# Reshaping a nanobody against UDP-2,3-diacylglucosamine hydrolase

A phenylalanine on a β-strand of UDP-2,3-diacylglucosamine hydrolase marked this binding site, forming a hydrophobic patch with leucine and isoleucine amid charged and polar residues. All structures and binding outcomes here were computed, and none was measured.

Target: MQRFFIADIHLNDNEPVITTGFLAFIEKLPESCELYILGDLFDYWIGDDEYSSLHQKIAGALSDLSRRGINVFFIHGNRDFLIGQHFAEQCQMQILPELSLIDKKSSPLLVLHGDLLCTDDKSYQKFRRKMHNHWLQRLFLMLPMMIRRKIANKLRGESQQYNSRKSEKIMDVNQQAVSTMMQQFQAHTMIHGHTHKPAIHSFKINNIEVKRMVLGAWHDGINFIFQDSQGRFQLYLLSLNINELITTFDQSILNKA

Starting nanobody: QLQLVETGGGLVKPGGSLRLSCVVSGFPLSRRSMAWVRQAPGKELEWVSSIIVSPEIDYYEDSVKGRFTISTDNAKNTLYLQMSSLKPEDTAVYYCARGPRGARPYTATFDHWGQGTQVTVSS

Predicted starting complex, target first:
Amino acid sequence: MQRFFIADIHLNDNEPVITTGFLAFIEKLPESCELYILGDLFDYWIGDDEYSSLHQKIAGALSDLSRRGINVFFIHGNRDFLIGQHFAEQCQMQILPELSLIDKKSSPLLVLHGDLLCTDDKSYQKFRRKMHNHWLQRLFLMLPMMIRRKIANKLRGESQQYNSRKSEKIMDVNQQAVSTMMQQFQAHTMIHGHTHKPAIHSFKINNIEVKRMVLGAWHDGINFIFQDSQGRFQLYLLSLNINELITTFDQSILNKA
Amino acid sequence: QLQLVETGGGLVKPGGSLRLSCVVSGFPLSRRSMAWVRQAPGKELEWVSSIIVSPEIDYYEDSVKGRFTISTDNAKNTLYLQMSSLKPEDTAVYYCARGPRGARPYTATFDHWGQGTQVTVSS
């Protein structure tokens, strides 16, 4: 089984080059592979009932992957945690738990968005707990669309102001939280996004070598993690240049059995 | 014609084991999430376990963790619940249900249900 992991695409109407790159990426996917979207597919989400030509274009493109035998999986991010069942049905995608353990019986792989690991950012964790309250989400979704937009715009402004005051250390993952979570799930491999610091980190937990692989944001270029049929992982960091994407797939991914 | 048919219920002593089966027709299991839900006498429906068949992710209600195992046989289009270390409080009608594409196993979100099979745990 070949697998592709992406996160932090942050699709929005103001950056069509990202949309073009995303559509080119999913068109190049091999038949019968799996695609994992580890959150923040969209820059914001205020309900499945919001009309947007961007949302419809993306849903159509993701739904077409099903005809190619490609299974699409989605984990909520901090920007699009309100994506629900209606949009998931439109995309023909399955929403996974925020902490998902894949291949549990063979080589356990833990996948998540990554914001839960940023435990040094205590203000964000308080905000996150509030926003993931199901009753508050239901109340918000009952509001008229114009009110939801006003609230979302205010919260994005406050978040931008708050984040500009924090150090990069506070906004990165906490290493103890990483180690604790990997031990809890008995996982020696983790993939997440959120921090926008793409890298492969190797270290030891109780003398066992583990890997934490981090996805980057798509405003910096097309990036993804590829797992081949033998279970080996590779991090690809490409530009938003469609020709580079095509060349990489044709020479490195599609030419390999 | 969508059909979910549960079998394997019965009477068992505390500490015993049962395996429930749910034969599914009308859709392939491999493209959906599936669940077991139970209703004890005089109580509301209680979610027991769910499985996303691909990429094979299972979840359990806290009281059954370590005792119950959900699984599938995609070739037979059949869902299973292996129950062990059964307790009197596990006595209920057990339903097989088709789950949503959302991650939350709310009973209100299940769109197709089986007829149920009775499990009775008593001395």

Numbering runs sequentially along each chain, without an antibody scheme. Every swap was made in the template, meaning the best nanobody so far, and every contact partner named belongs to the target.

## 1. p.Ser54Asn and p.Gly102Pro

Ser54 in CDR2 hydrogen-bonded to Glu34, while Gly102 in CDR3 grazed Gln85, Gln94 and Ile95. The variant fell far behind in the prediction, with no reliable placement on the target. Asparagine's bulk or proline's rigid backbone may have been responsible.

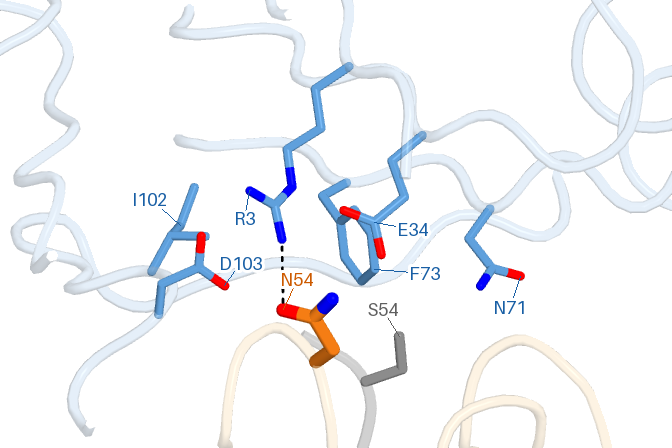
Swap p.Ser54Asn is shown near target Glu34 and Phe73, with the old side chain gray, the new one orange and target residues blue. Dashes in these pictures mark polar contacts in a single prediction; the text follows the consensus of the predictions, so the two can differ.

## 2. p.Arg31Ser, p.Pro55Ser and p.Ala103Pro

Arg31 in CDR1 hydrogen-bonded to Ser66, Pro55 in CDR2 rested against Phe73, Leu96 and Ile102, and Ala103 in CDR3 met Ile95. These swaps were predicted to diminish binding greatly, and no dependable complex emerged. Among several possible causes, polar serine probably covered the hydrophobic patch less well than proline's ring.

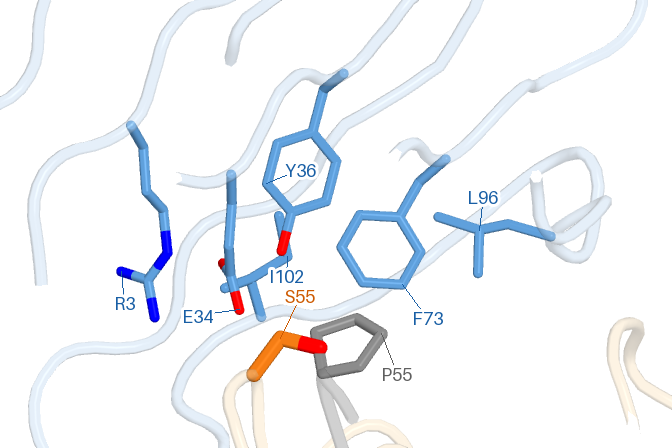
Swap p.Pro55Ser appears beside target Phe73, Leu96 and Ile102.

## 3. p.Ser54Arg and p.Arg101Tyr

Ser54 bonded to Glu34. Arg101 in CDR3 lay along Ala88, Gln92 and Met93, formed a salt bridge with Glu89, and hydrogen-bonded to Gln92, Gln94 and Ile95. Predicted binding dropped steeply, leaving the new contacts uncertain. Tyrosine could not supply that salt bridge, and arginine may have crowded position 54.

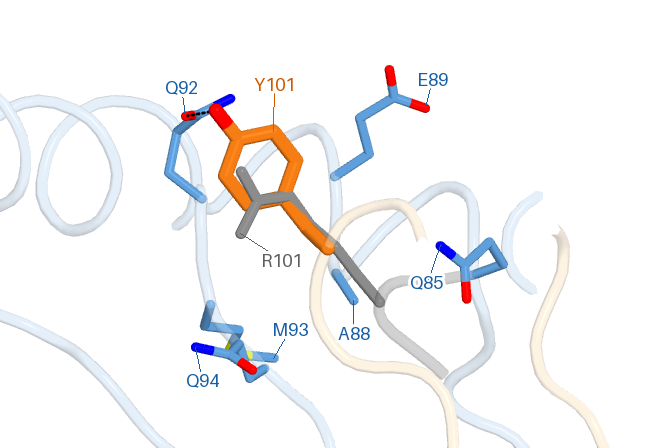
Swap p.Arg101Tyr is drawn with target Ala88, Glu89 and Gln92.

## 4. p.Ser30Arg, p.Ser54Gly and p.Thr109Asn

Ser30 in CDR1 and Thr109 in CDR3 had no lasting partners, whereas Ser54 held Glu34. This variant came out ahead in the prediction and became the template.

Arg30 brushed Met1, Asn109 stayed clear, and Gly54 gave up the Glu34 bond. The binder's Pro55 gained a backbone hydrogen bond with Asp103 and its Ile52 reached Phe73, although its Glu56 lost a salt bridge to Lys105. Glycine may have let CDR2 settle against the strands.

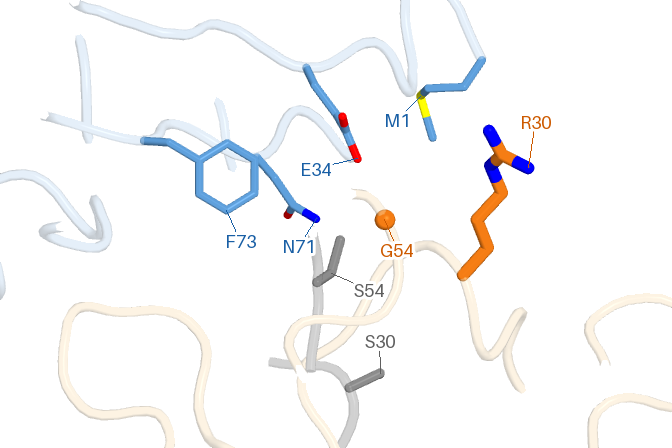
Swaps p.Ser54Gly and p.Ser30Arg appear with target Met1, Glu34 and Phe73.

## 5. p.Arg30Ser and p.Gly54Ser

Arg30 skimmed Met1, and Gly54 skimmed Arg3, Glu34 and Asp103. Restoring both serines was predicted to diminish binding. The nanobody shifted, recovering its Glu34 and Lys105 interactions but losing the Asp103 bond and Ile52's contact with Phe73. Because Asn109 remained, the comparison suggested that Arg30, Gly54 or both had contributed to the earlier gain.

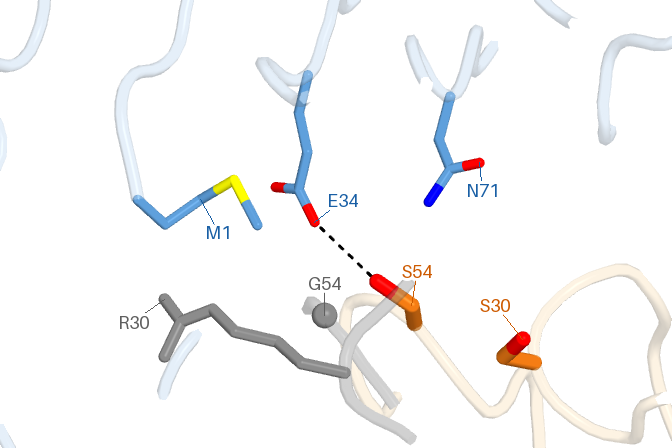
Swaps p.Gly54Ser and p.Arg30Ser are shown with target Met1, Glu34 and Asn71.

## 6. p.Glu56Gly and p.Arg104Lys

Glu56 in CDR2 only grazed Asp103, and Arg104 in CDR3 had no stable partner. The pair was predicted to boost binding and was carried forward. Neither new residue held the target, so contacts did not explain the gain. Removing a negative charge near Asp103 may have eased repulsion.

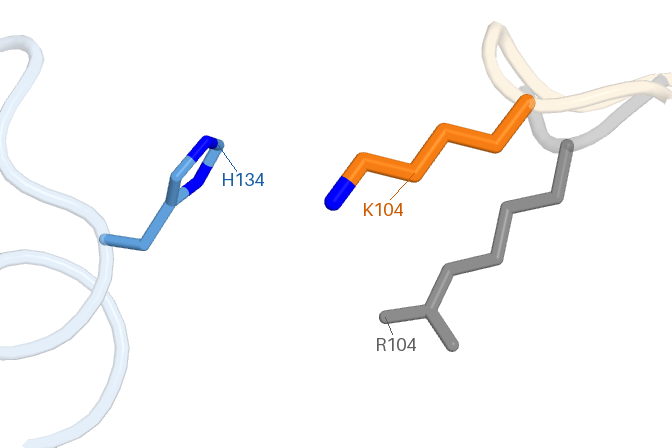
Swap p.Arg104Lys appears near target His134, with the old binder overlaid on the new pose.

## 7. p.Gly54Lys and p.Tyr59Ala

In CDR2, Gly54 lightly touched Arg3, Glu34, Tyr36 and Phe73, and Tyr59 brushed Pro97. The prediction put this variant behind the template. Lys54 leaned on Phe73, Ala59 reached nothing, and Pro55 lost its Asp103 bond. As with serine, a side chain at position 54 seemed to obstruct that backbone pairing, though losing tyrosine could also have mattered.

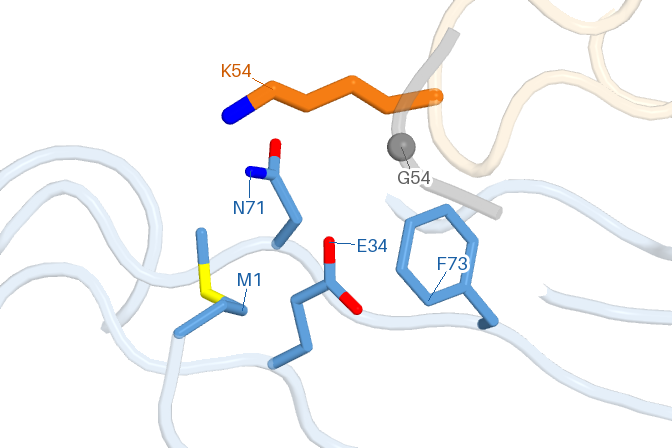
Swap p.Gly54Lys is drawn beside target Glu34, Asn71 and Phe73.

## 8. p.Arg31Tyr, p.Ala108Leu and p.Phe110Leu

Arg31 lay against Ser66 and Asn71, while Ala108 and Phe110 in CDR3 made no lasting contact. Predicted binding rose, and all three swaps entered the template. Tyr31 covered Gly69 and Asn71 and hydrogen-bonded to the Gly69 backbone. A ring tipped with a hydroxyl plausibly suited this polar edge, but the leucines, both off the interface, may have helped indirectly.

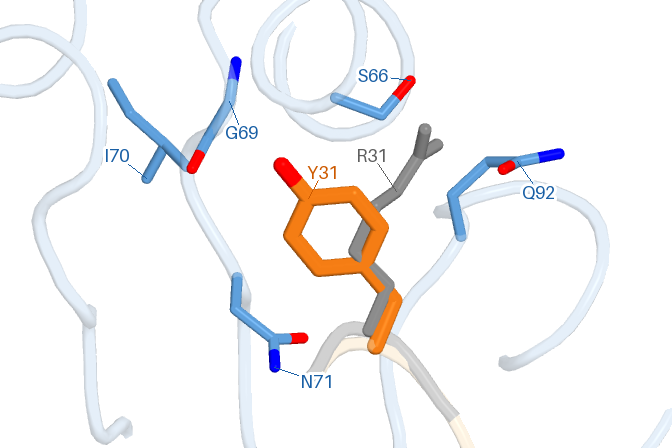
Swap p.Arg31Tyr is shown with target Ser66, Gly69 and Asn71.

## 9. p.Ser33Ile and p.Pro55Thr

Ser33 in CDR1 grazed Gln94. Pro55 nestled against Tyr36, Phe73 and Ile102 while bonding to Asp103. The variant came out far behind in the prediction and lacked a convincing pose. Threonine may have failed to preserve the loop shape that proline set, or isoleucine may have crowded Gln94.

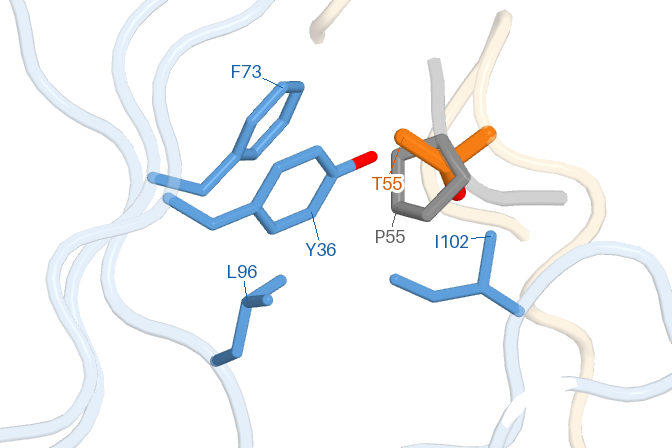
Swap p.Pro55Thr appears among target Tyr36, Phe73, Leu96 and Ile102.

## 10. p.Pro55Glu and p.Arg101Glu

Pro55 occupied the hydrophobic patch, and Arg101 still paired with Glu89. A large loss of binding was predicted, with no trustworthy arrangement of the chains. Either glutamate could have been costly, one by burying a charge against Phe73 and the other by facing a fellow acid.

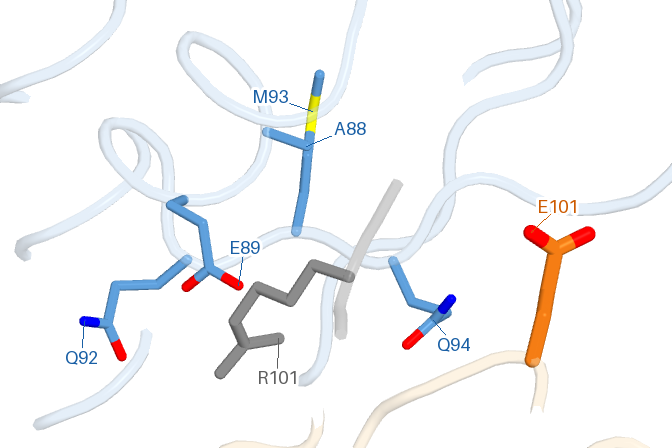
Swap p.Arg101Glu is shown near target Glu89 and Gln92, with the variant overlaid on the template's pose.

## 11. p.Asp58Glu and p.Arg101Ser

Asp58 in CDR2 skimmed the target's Lys104 and Lys105, while Arg101 kept its network around Glu89. Together the swaps were predicted to diminish binding. In a shifted pose, Glu58 formed a salt bridge with Lys105, but Ser101 retained only Gln92. The new charge pair apparently could not replace arginine's reach and hydrogen bonds.

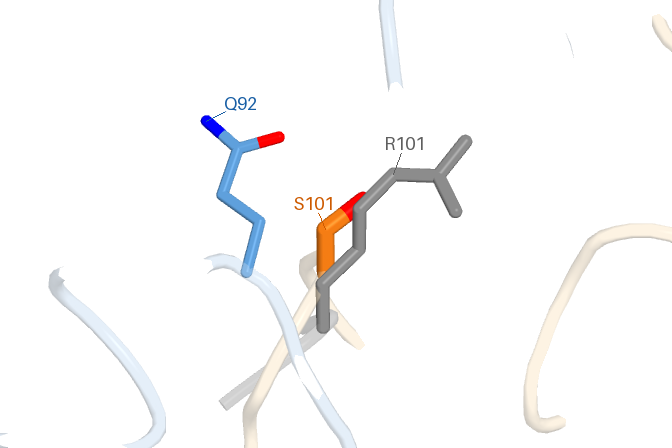
Swap p.Arg101Ser appears beside target Gln92, with the old binder overlaid on the new pose.

## 12. p.Leu29Ile and p.Ser33Thr

In CDR1, Leu29 had no steady partner and Ser33 scarcely reached Gln94. This variant moved ahead in the prediction and took over as template.

Ile29 stayed off the target, while Thr33 hydrogen-bonded to Gln94. The nanobody shifted, bringing its Ile52 onto Phe73, its Ile57 onto Leu96 and its Tyr31 into a backbone hydrogen bond with Asn71. Threonine's methyl group may have helped orient its hydroxyl, though neither swap was tested alone.

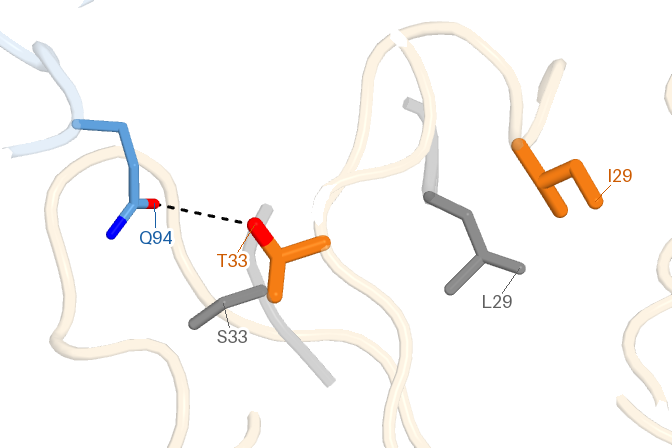
Swaps p.Ser33Thr and p.Leu29Ile are drawn with target Gln94.

## 13. p.Tyr31Glu, p.Tyr59Thr and p.Pro105Leu

Tyr31 touched Ser32 and bonded to Asn71, Tyr59 rested on Pro97, and Pro105 in CDR3 brushed Gln94. Predicted binding weakened. Glu31 lay against Asn71, Thr59 lost Pro97, and Leu105 only grazed it. Contacts with Gln85 and Gln94 also disappeared. The two aromatic rings had probably covered the surface better than their replacements.

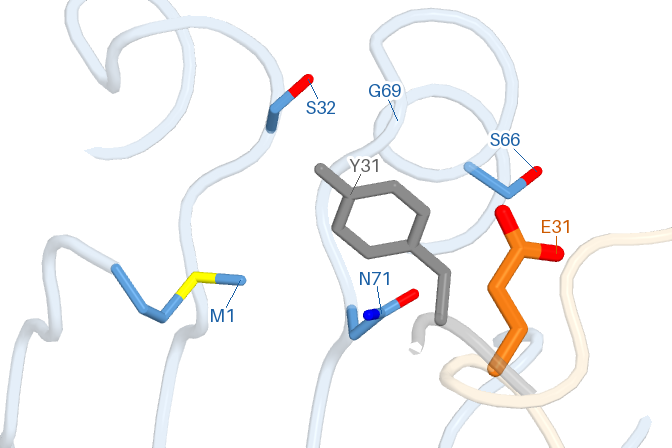
Swap p.Tyr31Glu is shown near target Ser32, Gly69 and Asn71.

## 14. p.Gly99Leu and p.Tyr106Gly

Neither Gly99 nor Tyr106, both in CDR3, consistently touched the target. The swaps were predicted to boost binding and joined the template. The new residues also lacked partners, so contacts offered no explanation. A change in the loop's preferred shape was one possibility.

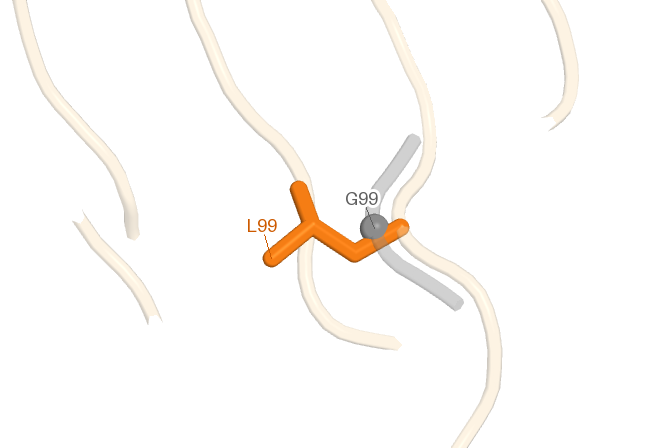
Swap p.Gly99Leu is shown with no target residue near enough to draw.

## 15. p.Tyr31His and p.Gly102Ser

Tyr31 contacted Ser32 and Asn71, and the backbone of Gly102 hydrogen-bonded to Gln85. The variant finished about level in the prediction, so the template stayed. His31 kept tyrosine's contacts, suggesting that another ring could serve there. Ser102 exchanged the Gln85 bond for contact with Ala88 and Glu89.

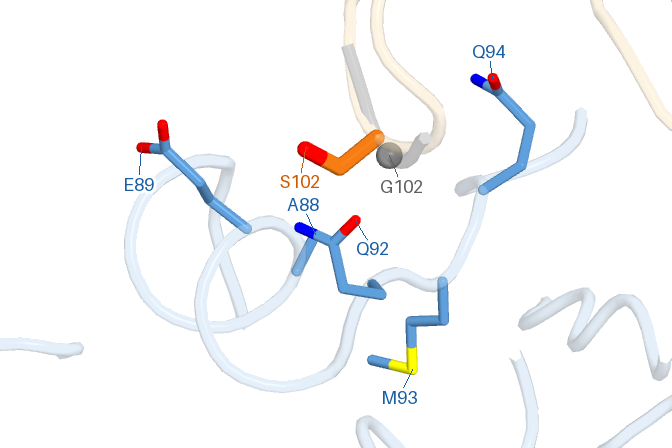
Swap p.Gly102Ser appears with target Ala88, Glu89 and Gln92.

## What this target wants from a binder

Variant 14 was the overall best, far ahead of the starting nanobody in the prediction. It combined the swaps of variants 4, 6, 8, 12 and 14, and its interface was modelled with confidence.

Final nanobody: QLQLVETGGGLVKPGGSLRLSCVVSGFPIRYRTMAWVRQAPGKELEWVSSIIVGPGIDYYEDSVKGRFTISTDNAKNTLYLQMSSLKPEDTAVYYCARLPRGAKPGTLNLDHWGQGTQVTVSS

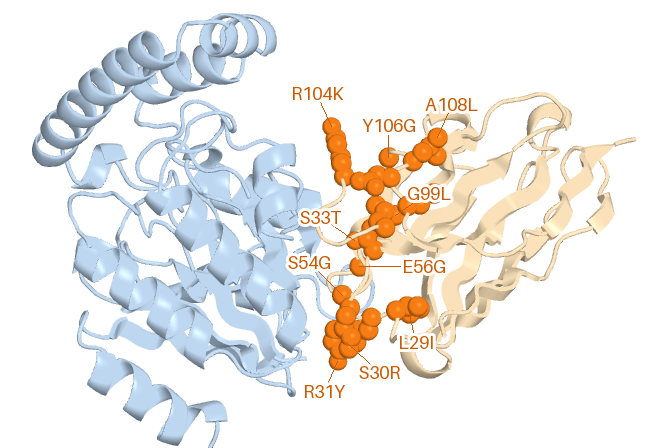
The final complex shows the target in pale blue, the binder in pale orange and side chains changed from the start as orange spheres.

The predictions favored a hydrophobic CDR2 face: Ile52 and Pro55 on the target's Phe73 patch, with Ile57 and Tyr59 around Pro97. They favored glycine at position 54, which accompanied backbone pairing with Asp103, while acidic Asp58 met the target's Lys104. In CDR1, a ring at 31 and threonine at 33 fared well.

In CDR3, the predictions favored long, positively charged Arg101, although it finally contacted Ser66, Asn71 and Gln92 instead of Glu89. Beside it, small Gly102 and Ala103 offered backbone hydrogen bonds to Gln85 and Gln94.

Swaps always came in groups, so these preferences remained inferences. The predictions argued against replacing Pro55 or Arg101, adding a side chain at 54, or shrinking Tyr59.